# Designing a minibinder against phosphinothricin N-acetyltransferase

The target is a phosphinothricin N-acetyltransferase from Bacillota, or possibly one domain of it. The site combines a positively charged patch, a loop rich in serine and proline, and a partly hydrophobic helix face. The binder is a 64-residue minibinder with two helices. Every structure and every effect on binding described here comes from computation, not experiment.

Target sequence: MIRFAHPSDANQLVAIYQPYVEKTAITFDHVSPTVGQFQQRMQHIQAFYPYLVYEEEGRLLAYAYASHLNTRAAYAWSCEVSIYVDQHSRGKGIGRRLYQALERYLTAMGIINCNACIATSKIPSSYLPLASHMFHQKLGYHLVGTFHKAGYKLDQWFDITWMEKALSHHTRGQKPPRSIHEVLKDGKKD

Starting binder sequence: SKEEEEEALEREAVRLNDRYVEAAKRYMFAARKGDKKAQEKFKRKVQAIIREEEAVLKRIGELL

Structure prediction before any mutation:
Amino acid sequence: MIRFAHPSDANQLVAIYQPYVEKTAITFDHVSPTVGQFQQRMQHIQAFYPYLVYEEEGRLLAYAYASHLNTRAAYAWSCEVSIYVDQHSRGKGIGRRLYQALERYLTAMGIINCNACIATSKIPSSYLPLASHMFHQKLGYHLVGTFHKAGYKLDQWFDITWMEKALSHHTRGQKPPRSIHEVLKDGKKD
Amino acid sequence: SKEEEEEALEREAVRLNDRYVEAAKRYMFAARKGDKKAQEKFKRKVQAIIREEEAVLKRIGELL
């Protein structure tokens, strides 16, 4: 079941996130956030953007959210998207379903550009499994470019590769996006 | 069914990724030891695994 995250979910979401922080370069955090820090990050995002979780029988198996690409006004129609799937829950299509749900809400908000930031390496590295780039490509994201040696972690330098997807057409006079809360309020009016 | 085939292909992609991680570990170990012959061996193995995963993802895309 896909639902919106609640701040009380932070305990389980940190448990999903922590192995990625400690054992991989998929995130550039060096130290896993505390539950309180994670909760604050969630609440900051949830002020405007959807934050979704995939739940089975009280267990959270994955989460995805959008955040600002940049806070300056001209960027209002763009976002960055992020997803983390519990390492023992991969291969079940959870990530795809969660990202598709996220993109439906972003479309309803009037967001046009989704951007994914992906750590990559020119040489083989066990700290970066292959799945992230190919996962986004499968979902219709296209390569934009690479910032070389942009991050240092686990005694290695990593690149950052950006991929993008447009959810709709860019038009003149485009109305500013609505928050996720405004979208949900309108949906209840039927 | 297409759903069963897609799920099987997604599981295969996960298995290929696990093989990539193991081969990449061996590449990194060989690189640290300066073993150029082993480095090249595991680099080729990694490249072959990447091609296999690309083919699996292409097949998944054709079902969608």

On the target, the basic patch includes Arg90, Arg96, Arg97 and Lys138. The serine-proline loop runs from Ile123 to Ala131, and the following helix presents Met134 and Phe135. Residues numbered 90 or higher always belong to the target, and those up to 64 to the binder. Each trial edits the current lead, meaning the best design so far.

## The serine-proline loop and its surroundings

Q: Binder Asn17 rests against target Pro129 and hydrogen-bonds to the Leu130 backbone, while Leu57 touches Met134. What happens with leucine in place of Asn17 and valine in place of Leu57?

A: The variant ranks worse, and the starting design remains the current lead. Its placement on the target is too uncertain for contacts to be read. Losing a polar group or shortening a hydrophobic side chain could each be costly, but the trial cannot separate them.

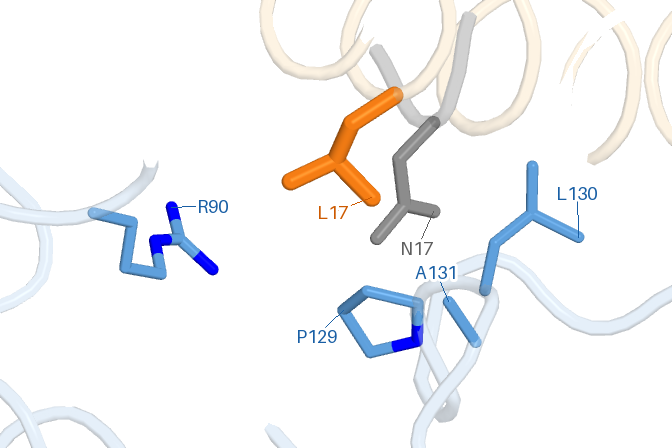
Leucine in place of Asn17, with the old side chain gray, the new one orange, and target Arg90, Pro129, Leu130 and Ala131 blue. In every panel, a dashed line is a polar contact in that particular model; the description keeps to bonds found in a majority of the models.

Q: Binder Glu6 forms a salt bridge with target Arg96, and Met28 lies against Ser125, Ser126 and Tyr127. How does the design fare with isoleucine in place of Glu6 and glutamate in place of Met28?

A: It scores far above the start, and both edits are carried forward. Ile6 packs against Arg96, while Glu28 touches Ser125 and hydrogen-bonds to the backbone and side chain of Ser126. Binder Val21 loses contact with Ser126. A carboxylate plausibly suits this polar loop better than methionine does, although either edit could supply the gain.

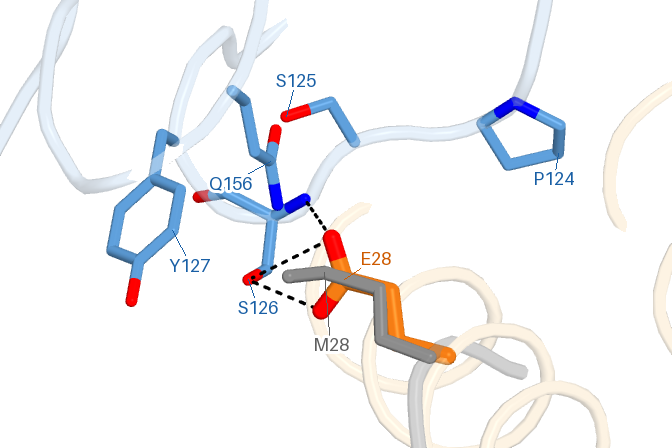
Glutamate in place of Met28, beside target Ser125, Ser126 and Tyr127.

Q: In the current lead, Tyr20 hydrogen-bonds to the target's Ser125 backbone and lies against Pro129 and Leu130, while Ile60 touches Lys138. What follows from asparagine in place of Tyr20 and tyrosine in place of Ile60?

A: The pair is computed to be strongly unfavorable and is dropped. Asn20 only grazes Leu130. Tyr60 keeps the Lys138 contact and hydrogen-bonds to Arg96, which binder Leu64 no longer touches. Asparagine is probably too short to span the loop as tyrosine does, though position 60 may share the cost.

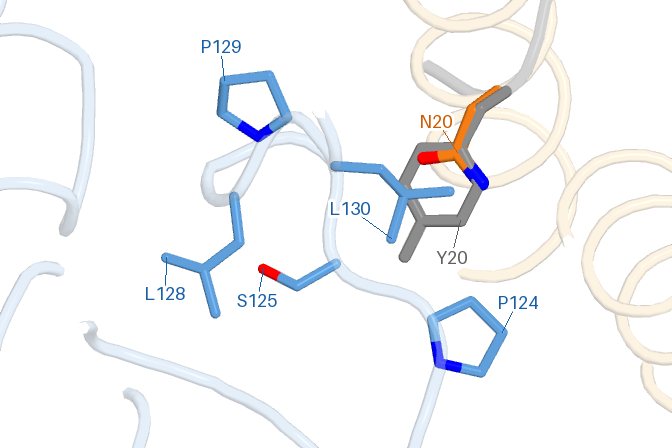
Asparagine in place of Tyr20, near target Ser125, Pro129 and Leu130.

Q: Binder Val46 touches target Pro124, and Ile50 touches Leu130. What is the effect of aspartate in place of Val46 and valine in place of Ile50?

A: The ranking is about the same, and neither edit is kept. Asp46 still meets Pro124, and Val50 reaches Leu130 and Met134. Elsewhere, Val21 gains contact with Ser126, Tyr27 with Ile123, and Lys43 with Pro124. Extra contacts evidently need not improve predicted binding.

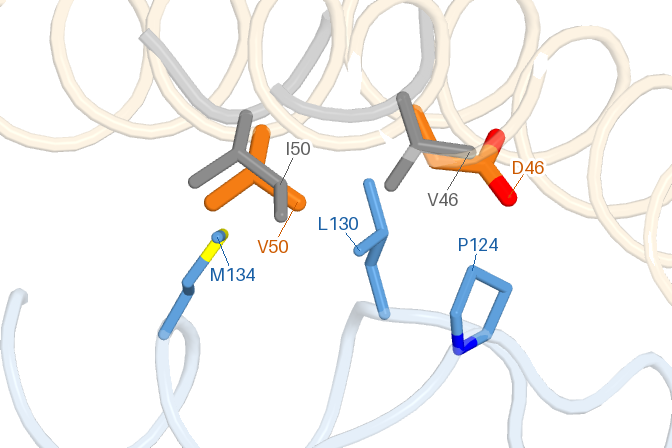
Valine in place of Ile50 and aspartate in place of Val46, with target Pro124, Leu130 and Met134.

## The region around Arg90 and Gly91

Q: Arg11, on the binder's first helix, lies against target Gly91. How does serine in place of Arg11 compare?

A: It scores roughly level with the current lead, so arginine stays. Ser11 hardly reaches Gly91, and Val21 regains its Ser126 contact. The packing of Arg11 seems to contribute little.

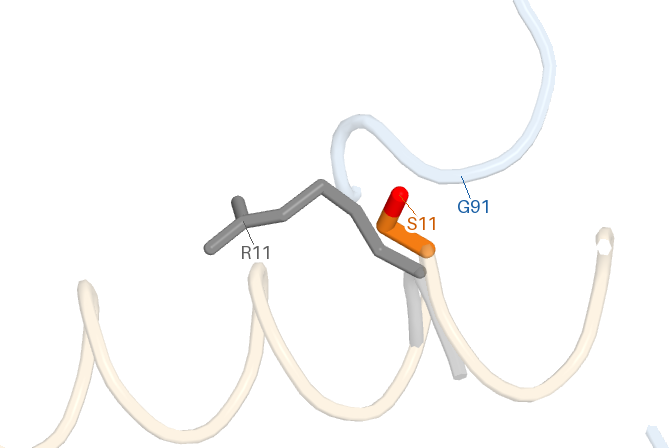
Serine in place of Arg11, near target Gly91.

Q: Binder Asn17 still touches target Pro129 and bonds to the Leu130 backbone. What does glutamine in place of Asn17 do?

A: The edit is computed to be about neutral and is not retained. Gln17 gives up those loop contacts and hydrogen-bonds to Arg90. The longer amide may simply trade one polar partner for another of similar value.

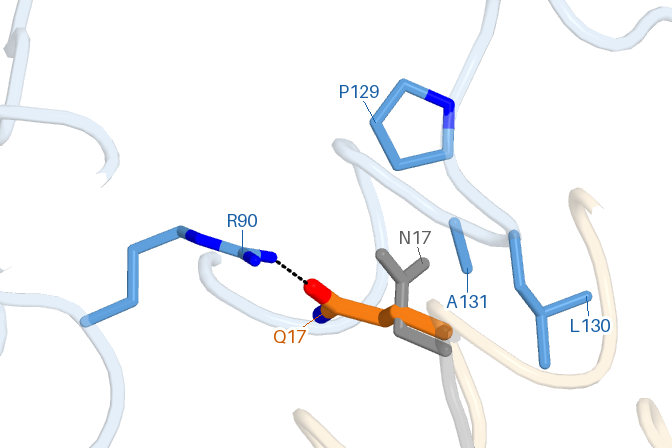
Glutamine in place of Asn17, with target Arg90, Pro129 and Leu130.

## The basic patch and the loop serines

Q: On the binder's second helix, Lys43 has no consistent target partner and Ile60 touches Lys138. What comes of tyrosine in place of Lys43 and glutamate in place of Ile60?

A: This variant ranks better and becomes the current lead. Tyr43 settles against Pro124, while Glu60 keeps the Lys138 packing and forms salt bridges with Arg96 and Lys138. Aromatic rings pack well on proline and an acid complements a basic patch, so either edit or both may help.

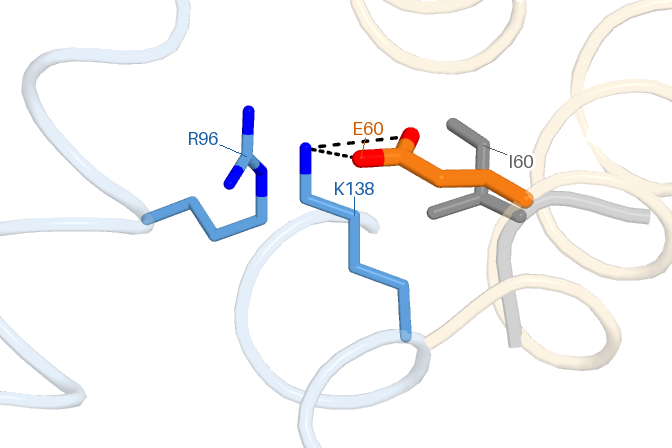
Glutamate in place of Ile60, beside target Arg96 and Lys138.

Q: Binder Val21 now touches target Ser126 and Pro129, while Glu28 lies against Ser125 and Ser126 and hydrogen-bonds to the latter. How do proline in place of Val21 and phenylalanine in place of Glu28 fare?

A: Together they score far below the current lead and are discarded. Pro21 retains only Ser126, and Phe28 leaves the serines to brush Gln156. Tyr20 loses Pro129, although Glu53 gains Ala131. Phenylalanine cannot replace glutamate's hydrogen bonds, and proline tends to distort a helix, so both are plausible causes.

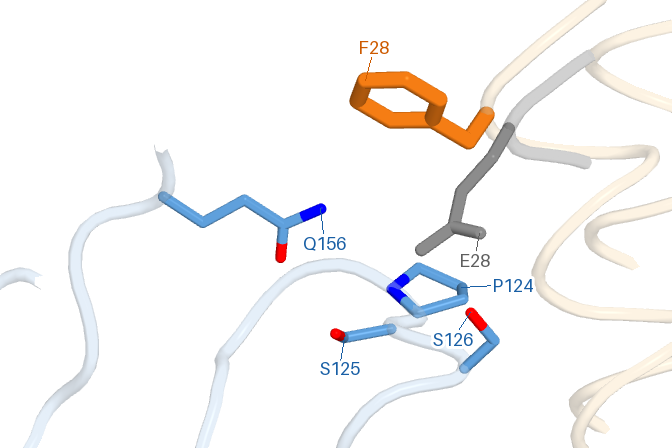
Phenylalanine in place of Glu28, with target Ser125, Ser126 and Gln156.

Q: Binder Ile6 packs against target Arg96, and Glu7 forms a salt bridge with Arg97. What about glutamine in place of Ile6 and aspartate in place of Glu7?

A: The combination is computed to be unfavorable, and the current lead stands. Gln6 still touches Arg96, and Asp7 pairs with both arginines, but Glu60 loses its salt bridge to Arg96. Asp7 may compete for that arginine, or position 6 may prefer a hydrophobic side chain.

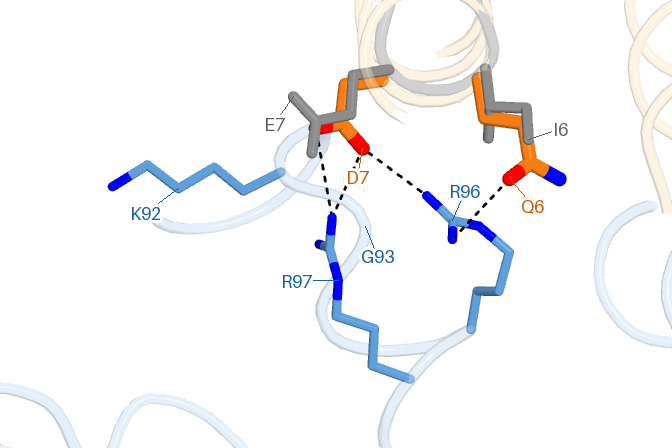
Aspartate in place of Glu7 and glutamine in place of Ile6, near target Arg96 and Arg97.

Q: Binder Tyr20 bonds to the target's Ser125 backbone and covers Pro129 and Leu130, while Glu28 bonds to Ser126. What results from lysine in place of Tyr20 and aspartate in place of Glu28?

A: The design ranks worse and is set aside. Lys20 finds no stable partner, and Asp28 only skims Gln156. Asn17 exchanges its Pro129 contact and backbone hydrogen bond for packing against Leu130, which Ile50 no longer touches. Aspartate keeps the charge but not the contacts, suggesting that reach matters at position 28, though the missing tyrosine could also explain the result.

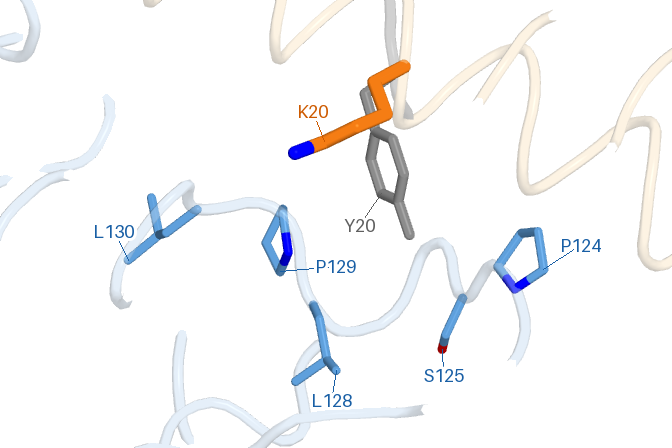
Lysine in place of Tyr20, with target Ser125, Pro129 and Leu130.

Q: Binder Arg11 now only grazes target Gly91, and Glu60 bridges Arg96 and Lys138. Where does a design with methionine in place of Arg11 and aspartate in place of Glu60 rank?

A: It scores below the current lead, so neither edit stays. Met11 packs against Gly91, and Asp60 holds Lys138 but not Arg96. Leu64 gains contact with Lys138, while Tyr20 loses Pro129. The shorter acid probably cannot span both basic residues, although a cost from methionine is not excluded.

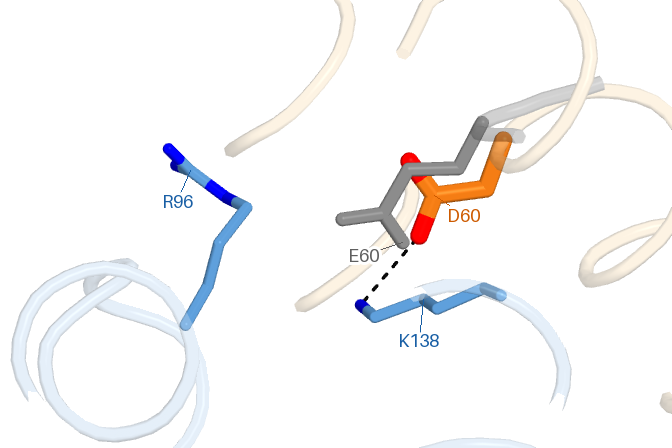
Aspartate in place of Glu60, beside target Arg96 and Lys138.

## The Met134 helix and the neighboring loops

Q: Binder Leu57 lies against target Met134 and Lys138. What happens with tyrosine in place of Leu57?

A: The edit is computed to be strongly favorable and joins the current lead. Tyr57 keeps both partners and adds Ala131 and Phe135. As the only edit, it accounts for the gain, probably because its larger ring covers more of this helix face. That holds even though Asn17 loses its Leu130 backbone bond and neither Asn17 nor Tyr20 still packs against Pro129.

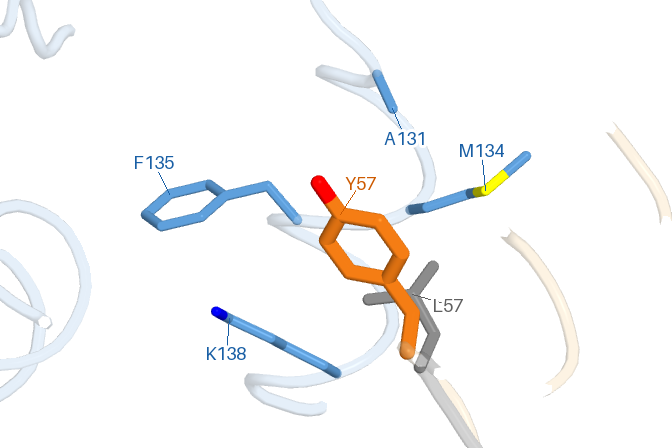
Tyrosine in place of Leu57, with target Ala131, Met134, Phe135 and Lys138.

Q: Binder Arg11 brushes target Gly91, and Tyr27 rests on Pro124. How do asparagine in place of Arg11 and glutamate in place of Tyr27 compare?

A: They rank worse and are not kept. Asn11 remains marginal, and Glu27 has no lasting contact. Ala24 loses Pro124 and Ser125, and Glu10 loses Gly91, while Tyr20 gains Pro124 and Leu64 gains Lys138. Since position 11 tolerates serine, removing the ring from Pro124 is the likelier cause, though it is not tested alone.

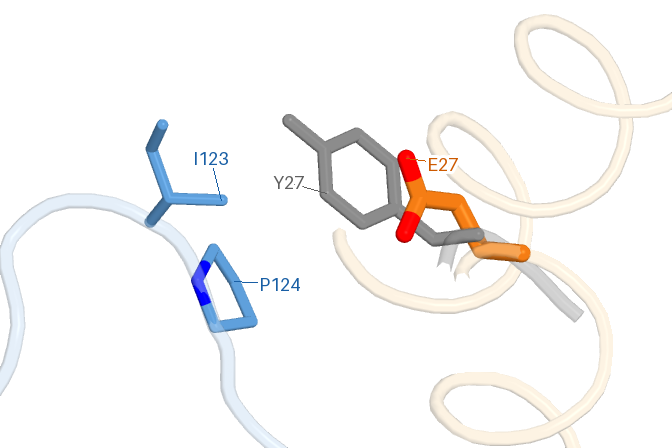
Glutamate in place of Tyr27, near target Ile123 and Pro124.

Q: Binder Val14 touches target Arg90, and Asn17 now hydrogen-bonds to Arg90 and the Pro129 backbone. What is the effect of aspartate in place of Val14 and glutamine in place of Asn17?

A: The ranking hardly moves, and the current lead is unchanged. Asp14 touches Arg90 and Gly91 and forms a salt bridge with the arginine. Gln17 bonds to the Leu128 backbone and lies along Pro129, Leu130 and Ala131. Glu10 loses Gly91, and Leu64 gains Lys138. The new interactions may merely offset those given up.

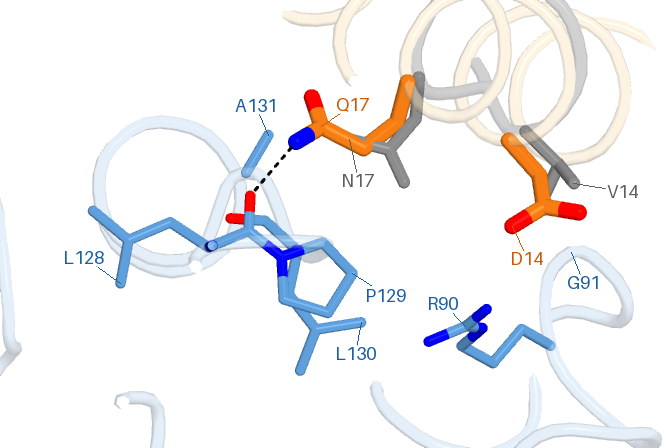
Glutamine in place of Asn17 and aspartate in place of Val14, with target Arg90, Gly91 and Leu128 through Ala131.

Q: Binder Glu10 touches target Gly91, bonds to the Gly93 backbone and pairs with Arg96 and Lys138, while Tyr57 covers Ala131, Met134, Phe135 and Lys138. What follows from aspartate in place of Glu10 and leucine in place of Tyr57?

A: The variant scores far below the current lead and is dropped. Asp10 keeps all of glutamate's partners, but Leu57 misses Ala131 and Phe135. Asn17 recovers its Pro129 packing and Leu130 backbone bond. Given the earlier single edit at position 57, losing tyrosine probably explains most of the decline.

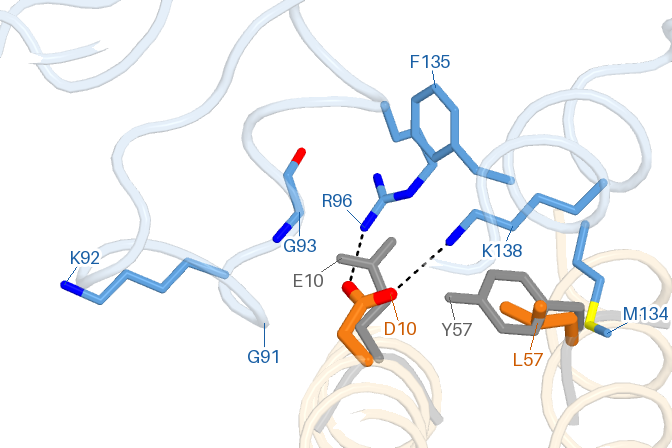
Aspartate in place of Glu10 and leucine in place of Tyr57, with target Gly93, Arg96, Met134, Phe135 and Lys138.

Q: Binder Val14 sits against target Arg90. What does glutamine in place of Val14 do?

A: It ranks about even, and valine is retained. Gln14 touches Arg90 and Gly91, while Glu10 loses Gly91 and binder Asp18 loses its salt bridge with Arg90. This region appears able to rearrange with little net effect.

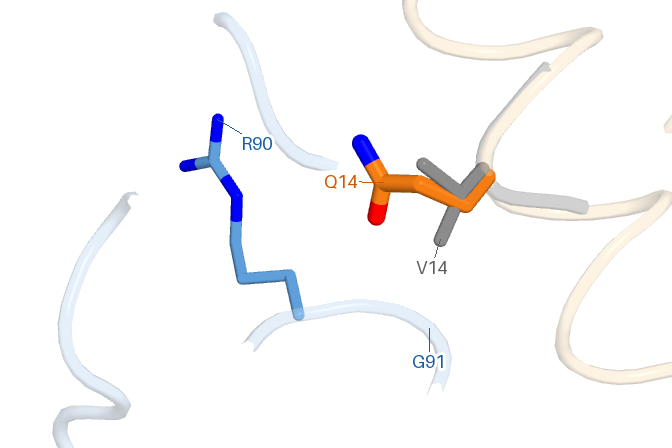
Glutamine in place of Val14, beside target Arg90 and Gly91.

## The whole interface

The best design ranks far better than the start, and its interface is predicted with confidence. It carries isoleucine in place of Glu6, glutamate in place of Met28, tyrosine in place of Lys43, tyrosine in place of Leu57 and glutamate in place of Ile60.

Final binder sequence: SKEEEIEALEREAVRLNDRYVEAAKRYEFAARKGDKKAQEKFYRKVQAIIREEEAVYKREGELL

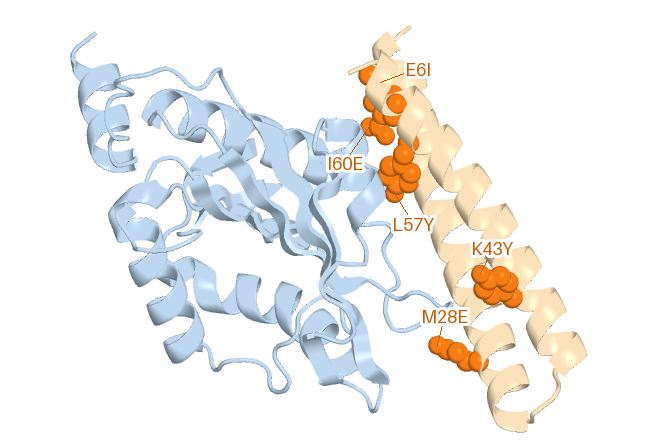
The final complex, with the target pale blue, the binder pale orange and the side chains that differ from the start as orange spheres.

## What this target wants from a binder

The predictions most clearly favor tyrosine at binder position 57, where a large ring covers target Ala131, Met134, Phe135 and Lys138. The other preferences rest on paired edits or modelled contacts and are less certain.

At the basic patch, the predictions favor an acid long enough to reach both Arg96 and Lys138 from position 60, alongside the acid at position 10. Isoleucine at position 6 accompanies better rankings, although it is not among the final design's contacts. Along the serine-proline loop, the favored arrangement has Glu28 bonding to Ser126, Tyr20 bonding to the Ser125 backbone, and the rings of Tyr27 and Tyr43 against Pro124.

Positions 11, 14, 17, 46 and 50 each accept at least one substitution with little computed change, though only amides are seen to be tolerated at 17. The predictions argue against smaller aliphatic side chains at 57, shorter acids at 28 or 60, phenylalanine at 28, proline within the first helix, and exchanging the tyrosines at 20 or 27 for nonaromatic polar or charged residues.